Binding this site on the Vibrio ribosomal subunit interface protein meant covering a mostly helical surface where nonpolar side chains lie among polar and charged ones. A partner had to bury the former while replacing any hydrogen bonds that the latter gave up with water. All structures and binding outcomes described here were computed predictions, and none was measured experimentally.

The target sequence was: MQITSMHVDITPSMKTLIEEKFAHIQGHFHSIDQEKCHIIYHESYRLFEVELTVHLDHEQLFTKKSNATFAIALQEATQAVLHSLEKHKTKLSTKHQNHHHNEPM

The starting design, a 90-residue minibinder, was: SNEYYYDVSEEEAEKYADKFLEKLGLDSIKELIQFVRDNEYLLKLELRDFEKQAKKKEGSKEYELLMAAIEQVRQLFSAYMYYKKKYGNQ

Structure prediction before any mutation:
Amino acid sequence: MQITSMHVDITPSMKTLIEEKFAHIQGHFHSIDQEKCHIIYHESYRLFEVELTVHLDHEQLFTKKSNATFAIALQEATQAVLHSLEKHKTKLSTKHQNHHHNEPM
Amino acid sequence: SNEYYYDVSEEEAEKYADKFLEKLGLDSIKELIQFVRDNEYLLKLELRDFEKQAKKKEGSKEYELLMAAIEQVRQLFSAYMYYKKKYGNQ
């Protein structure tokens, strides 16, 4: 697990929340081999941008969300990556079931 | 008066809750309550900081951004306080 930032220092409270989100994500998807969180503060807009990157099954899933409050940006990014992980899981399951096709080109 | 939330009607609380359920990707009021509980310390800390900065920046572009951020957090706490009281811990 890697936490990095630009234009903002990561506080202990922020780090704790990020670690809790990663633990939650890993609790639902055990095949995750790496998680990264990059936080950018955009001073002119007063926005936290939270980027989450998750590696699994030789793929990379990336999400990015922004909000004036860190807690909301982190929550939005977490939900987006969980949604992407569910779609990835469903896509793999569909591939195993639908191997035979009757319309060659 | 309460500095971090409004006293709201049921209609207002439902409107704020629906907004935040969609925005935060949550499926129920119970999950919204839990989200605010889990993040209450940081949300209150950020709100206090926004308010301090807004006092220094009155009349500026930054003031409007800060007031929007303050309003967002107050609306979130307003829904939280309404439903926490309605459902309690019982």

In the starting model, binder helix 1 met target I72, Q75 and E76. Helix 2 ran across target L17 and the T69 to A71 stretch, where a loop enters a helix, and helix 3 reached target Y45, R46, N67 and I72. Each variant was made from and compared with the best design so far, called the template.

L43F+E46D, both in binder helix 2, was predicted to be neutral and was not adopted. The phenylalanine kept the leucine's contact with target A71 and extended to T69 and I72. The shorter aspartate still touched target T69 but lost the glutamate's hydrogen bond to the F70 backbone, and binder L42 left target L17. Added packing may have offset these losses, although neither swap was tested alone.

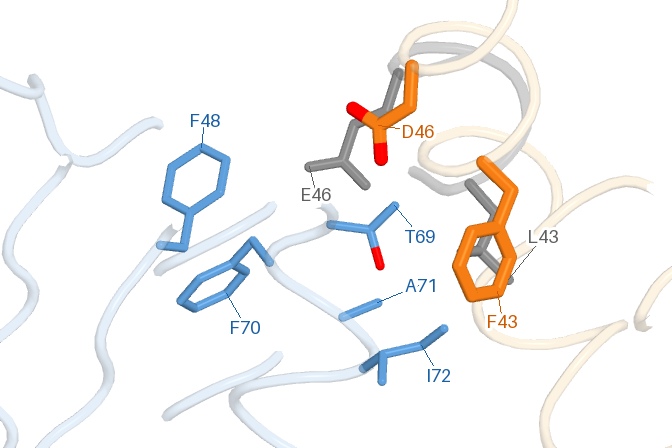
L43F+E46D beside target T69, F70, A71 and I72, with old side chains in gray, new ones in orange and target residues in blue. Here and below, any dashes link polar atoms that lie close in one sampled model; the text counts only contacts that most of the models share.

L24R, in binder helix 1, was predicted to be strongly deleterious. The leucine had rested against target I72 and Q75, with a backbone hydrogen bond to Q75. The variant could not be placed reliably on the target, so its contacts were unknown. A long, charged side chain probably suited this packing position poorly.

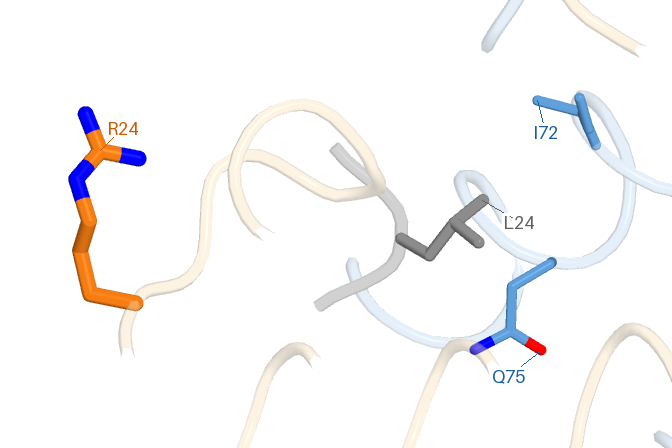
L24R laid onto the template's pose, near target I72 and Q75.

For L24Q+E46V, the predicted effect was also strongly deleterious. No dependable binding arrangement emerged. The swaps put a polar amide where leucine had met target I72 and Q75, and removed the carboxylate that had bonded to the target F70 backbone. Either could have been responsible.

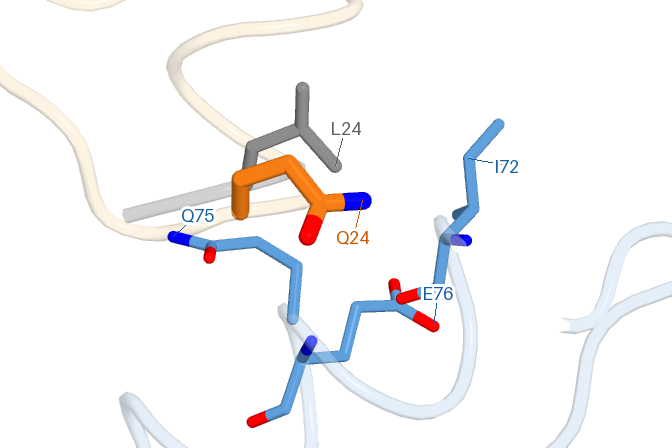
L24Q from L24Q+E46V, superimposed on the template's pose beside target I72, Q75 and E76.

The helix 3 swap Q72F was predicted to be strongly deleterious. Phenylalanine preserved the packing against target I72 but could not reproduce the glutamine's hydrogen bond to target N67. Binder L42 and F50 also lost their respective contacts with target L17 and T69. The position appeared to need a polar tip as well as packing.

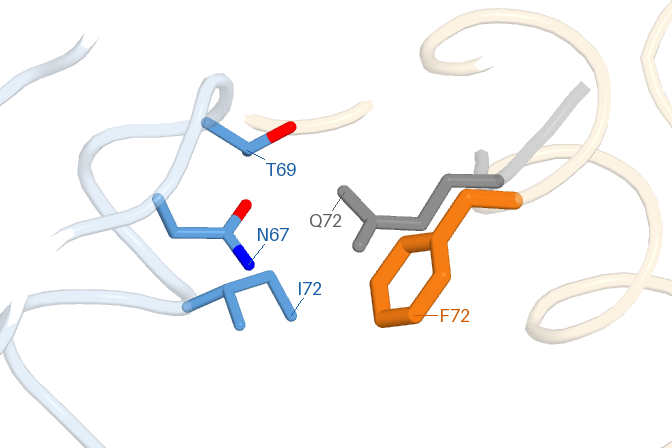
Q72F with target N67, T69 and I72.

K23H+F50I, spanning helices 1 and 2, was predicted to be deleterious by a wide margin. Histidine exchanged the lysine's salt bridge to target E76 for hydrogen bonds to N67 and E76. Isoleucine only grazed target A68 and T69, whereas phenylalanine had packed against T69. Binder N39, L42 and Q72 lost packing too, suggesting a general loosening that the new hydrogen bonds did not repay.

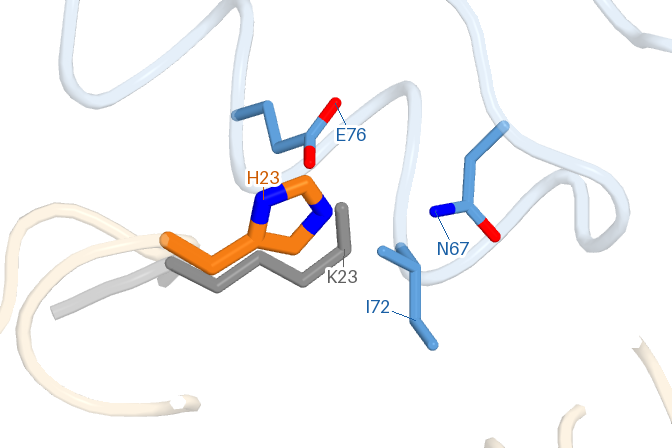
K23H with target N67, I72 and E76.

Combining L24Q+L76M was predicted to be strongly deleterious. Binder L76, in helix 3, had only brushed target I72, and the variant's placement was too uncertain to assign new contacts. Replacement of L24 was common to all the unplaced variants so far, making it the likelier cause, though the methionine could have contributed.

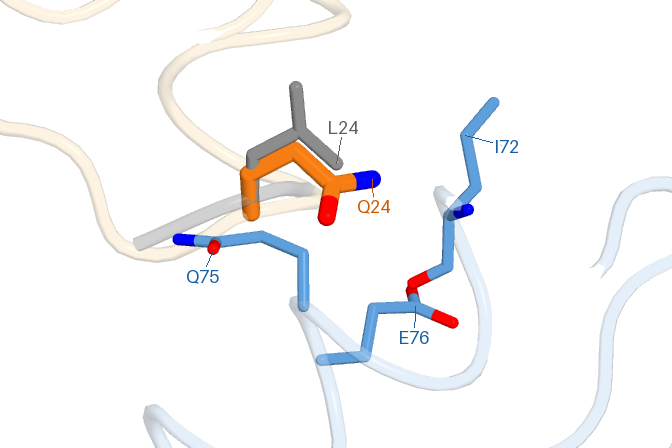
L24Q from L24Q+L76M, overlaid on the template's pose near target I72, Q75 and E76.

In helix 3, E62D+L65F was predicted to be strongly deleterious. Aspartate maintained the salt bridge to target R46, but phenylalanine found no stable contact where leucine had lain against target Y45 and R46. The rigid ring may have fitted this surface poorly, although a cost from shortening the acid could not be excluded.

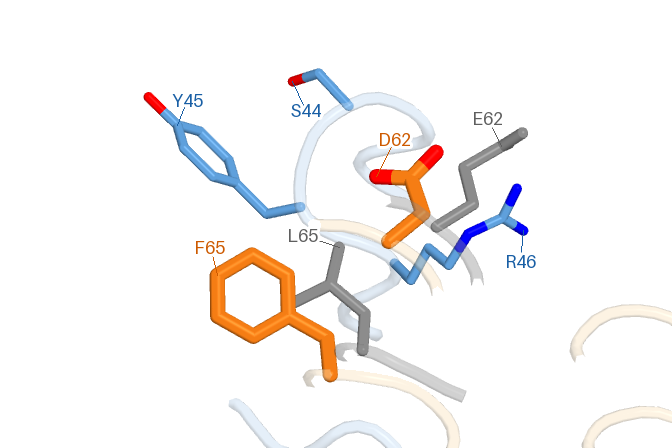
E62D+L65F beside target S44, Y45 and R46.

K30E+F50H, in helix 2, was predicted to be beneficial, and this variant became the template. Position 30 made no lasting target contact as either residue. At position 50, packing against target T69 gave way to a hydrogen bond, a reasonable match between imidazole and a polar threonine. Binder E46 gained packing on target F70 and a hydrogen bond to the A71 backbone, and binder V73 reached target T69. Binder L24 and N39 stopped packing on target I72 and A71, respectively, and binder Q53 lost its hydrogen bond to target R46. A closer fit around T69 plausibly explained the gain, but the charge reversal at position 30 may have shared in it.

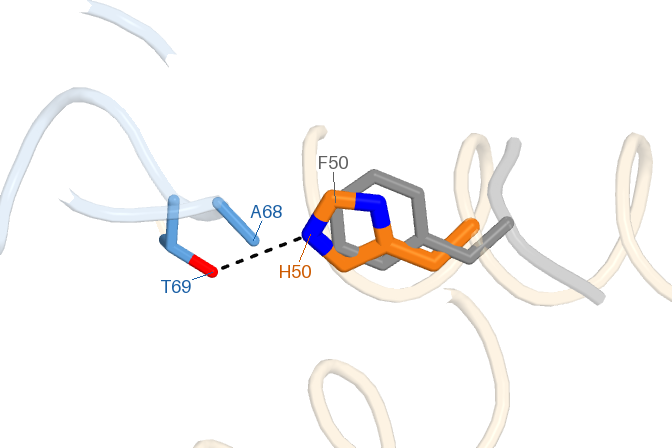
F50H with target A68 and T69.

On the new template, the helix 2 pair L42N+E46D was predicted to be strongly deleterious. The leucine had by now settled on target F70, whereas asparagine hydrogen-bonded to target S13 and touched S13 and L17. Aspartate retained target T69 and the F70 backbone bond but lost the F70 packing and the A71 backbone bond. The shorter acid seemed less able to engage the start of this target helix, where free backbone NH groups can accommodate a carboxylate.

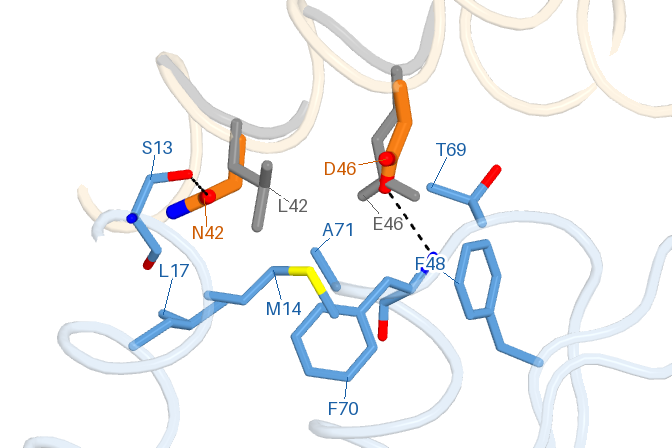
L42N+E46D among target S13, L17, T69, F70 and A71.

The predicted effect of L24E was deleterious. The leucine's packing and backbone hydrogen bond with target Q75 disappeared, and the glutamate lay against target E76, where like charges probably repelled. Binder F35 gained target I72, but binder K23 and L65 lost their packing on target E76 and Y45, respectively.

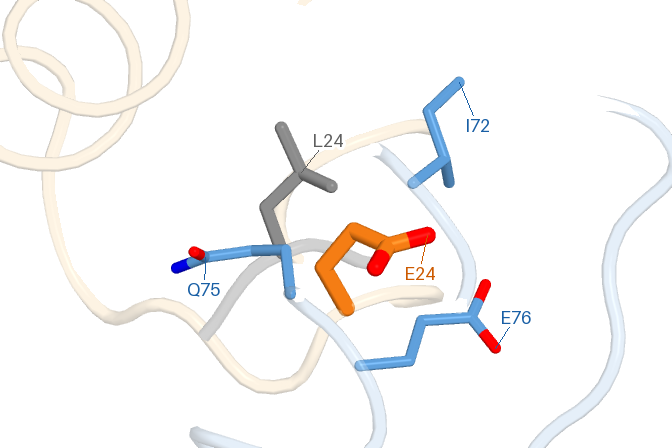
L24E with target I72, Q75 and E76.

V73I, in helix 3, was predicted to be deleterious. Both side chains rested on target T69, and the only contact lost was between binder L65 and target Y45. The extra carbon may have nudged the helix, but the contacts offered no firm explanation.

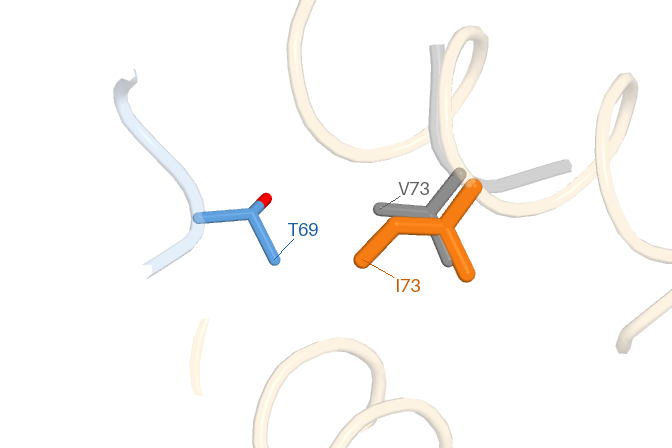
V73I next to target T69.

The helix 2 charge reversal K52E was predicted to be strongly deleterious. Neither residue engaged the target consistently, yet the hydrogen bond between binder H50 and target T69 vanished. Any effect was presumably indirect, perhaps through altered charge balance along the helix.

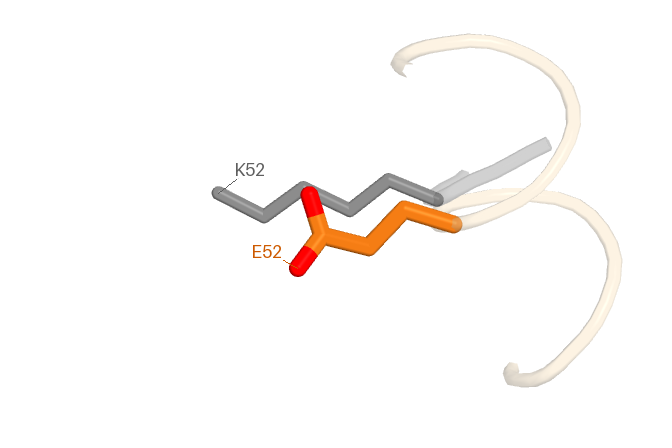
K52E, with no target residue near enough to be drawn.

L42F+E46R was predicted to be deleterious to a large degree. Phenylalanine added target S13, M14 and L17 to the leucine's F70 contact. Arginine hydrogen-bonded to target Y41 and the backbone of target R46 and A68, and packed on F48 and T69, but gave up the glutamate's bonds to the F70 and A71 backbone. Packing shifted around target A71 and I72, and binder H50 and V73 both lost their hold on T69. The new contacts apparently could not substitute for the original network.

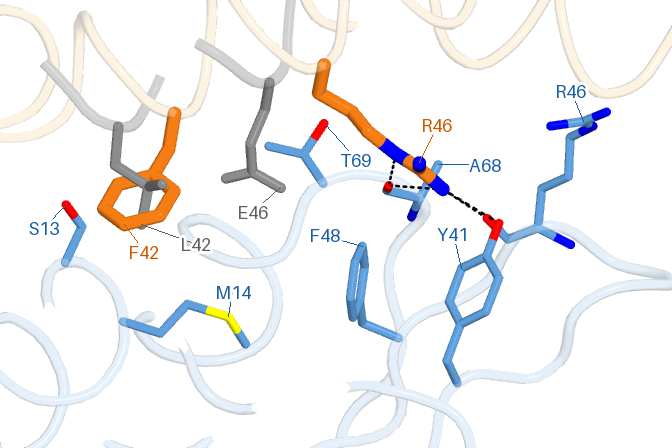
L42F+E46R amid target S13, M14, Y41, R46, F48, A68 and T69.

L42Q was predicted to be beneficial and was carried into the template. In place of the leucine's packing on target F70, glutamine hydrogen-bonded to target S13 and lay against L17, with no contact changes elsewhere. Its amide tip and aliphatic stem seemed to suit a hydroxyl next to a nonpolar patch. Asparagine had made similar contacts in L42N+E46D, hinting that the earlier penalty came from E46D or from asparagine's shorter reach.

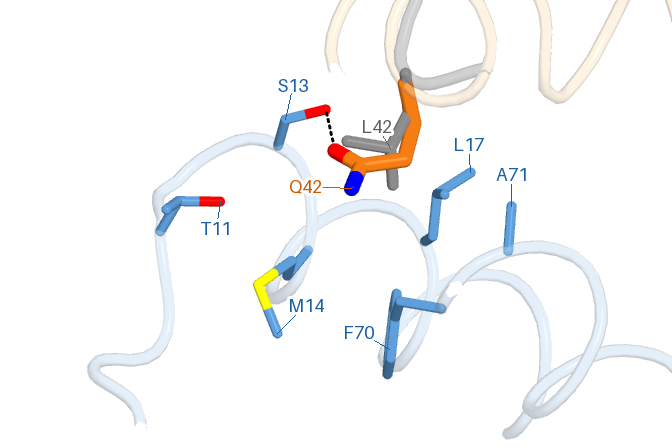
L42Q with target S13, M14, L17 and F70.

For E46F+H50V, the prediction was strongly deleterious. The variant had no trustworthy position on the target. Neither nonpolar side chain could supply the hydrogen bonds that glutamate and histidine had made to the target's T69 to A71 stretch, a likely cause, though the individual costs were not separated.

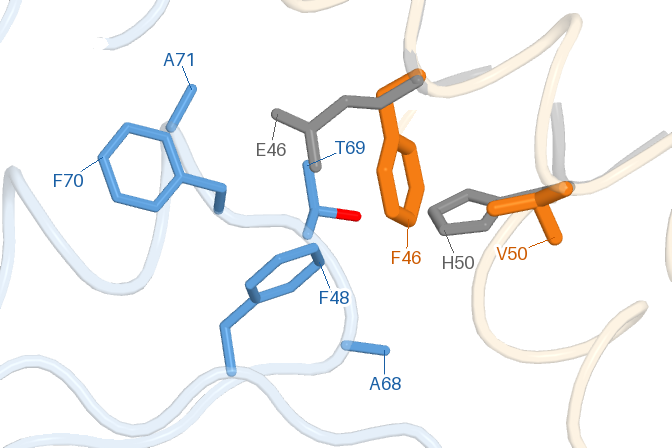
E46F+H50V laid onto the template's pose, near target F48, A68, T69, F70 and A71.

E46R+E62L was predicted to be deleterious. The binder's new arginine packed on target F48 and T69, lacked the glutamate's backbone bonds and sat near the like charge of target R46. Leucine touched target Y45 and R46 but forfeited the salt bridge. Binder D49 formed its own salt bridge to target R46, and binder N39 and H50 gained packing, evidently without making up the difference.

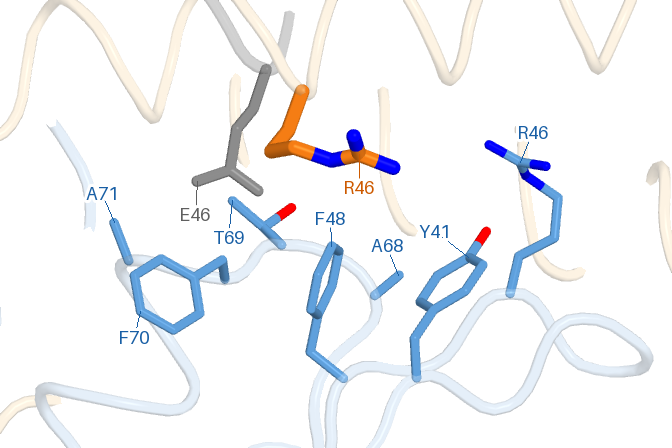
Binder E46R with target R46, F48, T69, F70 and A71.

G25Y+N39A, in the loop after helix 1 and in helix 2, was predicted to be neutral, leaving the template unchanged. Tyrosine packed on target Q79, which glycine had scarcely reached, and alanine settled on target L17, where asparagine had made only glancing contact. Binder L24, L26 and F35 gained packing, but the backbone hydrogen bond from L24 to target Q75 was lost. The gains and loss may have cancelled.

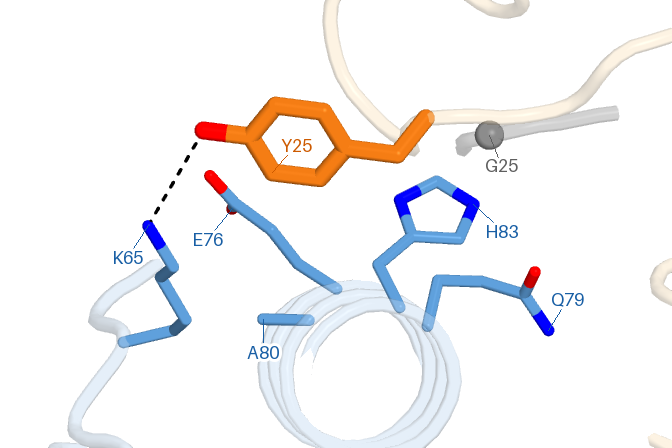
G25Y near target E76, Q79, A80 and H83.

The best design therefore carried K30E+L42Q+F50H. It was predicted to be far better than the starting design, and its interface was modelled with confidence.

Its sequence was: SNEYYYDVSEEEAEKYADKFLEKLGLDSIEELIQFVRDNEYQLKLELRDHEKQAKKKEGSKEYELLMAAIEQVRQLFSAYMYYKKKYGNQ

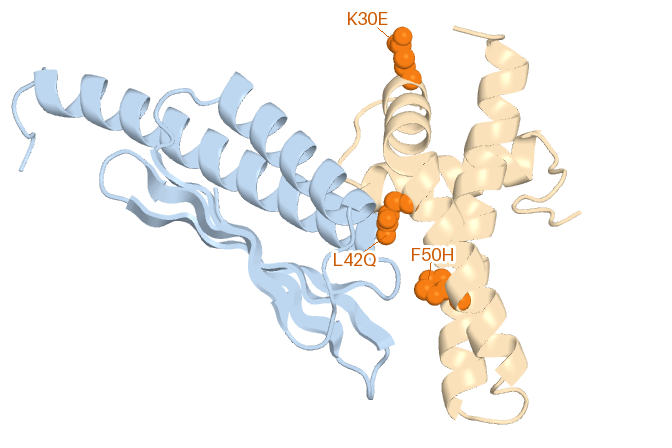
The final complex, with the target in pale blue, the binder in pale orange and side chains that differ from the start as orange spheres.

Overall, the predictions favored a binder that met the target's T69 to A71 stretch with well-placed polar groups: glutamate at binder position 46 for the F70 and A71 backbone, and histidine at 50 for T69, the latter tested only alongside E30. Valine was preferred to isoleucine at binder position 73, also against T69. On either side, glutamines at binder positions 42 and 72 combined a hydrogen bond with packing, on target S13 and L17 and on target N67 and I72, respectively. Leucine was preferred at binder position 24, against target Q75. The favored design also kept binder K23 opposite target E76, and binder E62 and L65 at target R46 and Y45, although support for these came only from paired swaps.

The predictions disfavored charged or polar replacements at binder position 24, phenylalanine at 72 and glutamate at 52, even though that position lay outside the direct interface. Variants with arginine or a nonpolar residue at binder position 46 all fared worse, and aspartate there was tolerated only with L43F, on the starting design. Extra aromatic packing brought no predicted gain in the combinations tried. What the models rewarded was matching side-chain length and polarity to the target while keeping the central hydrogen bonds intact.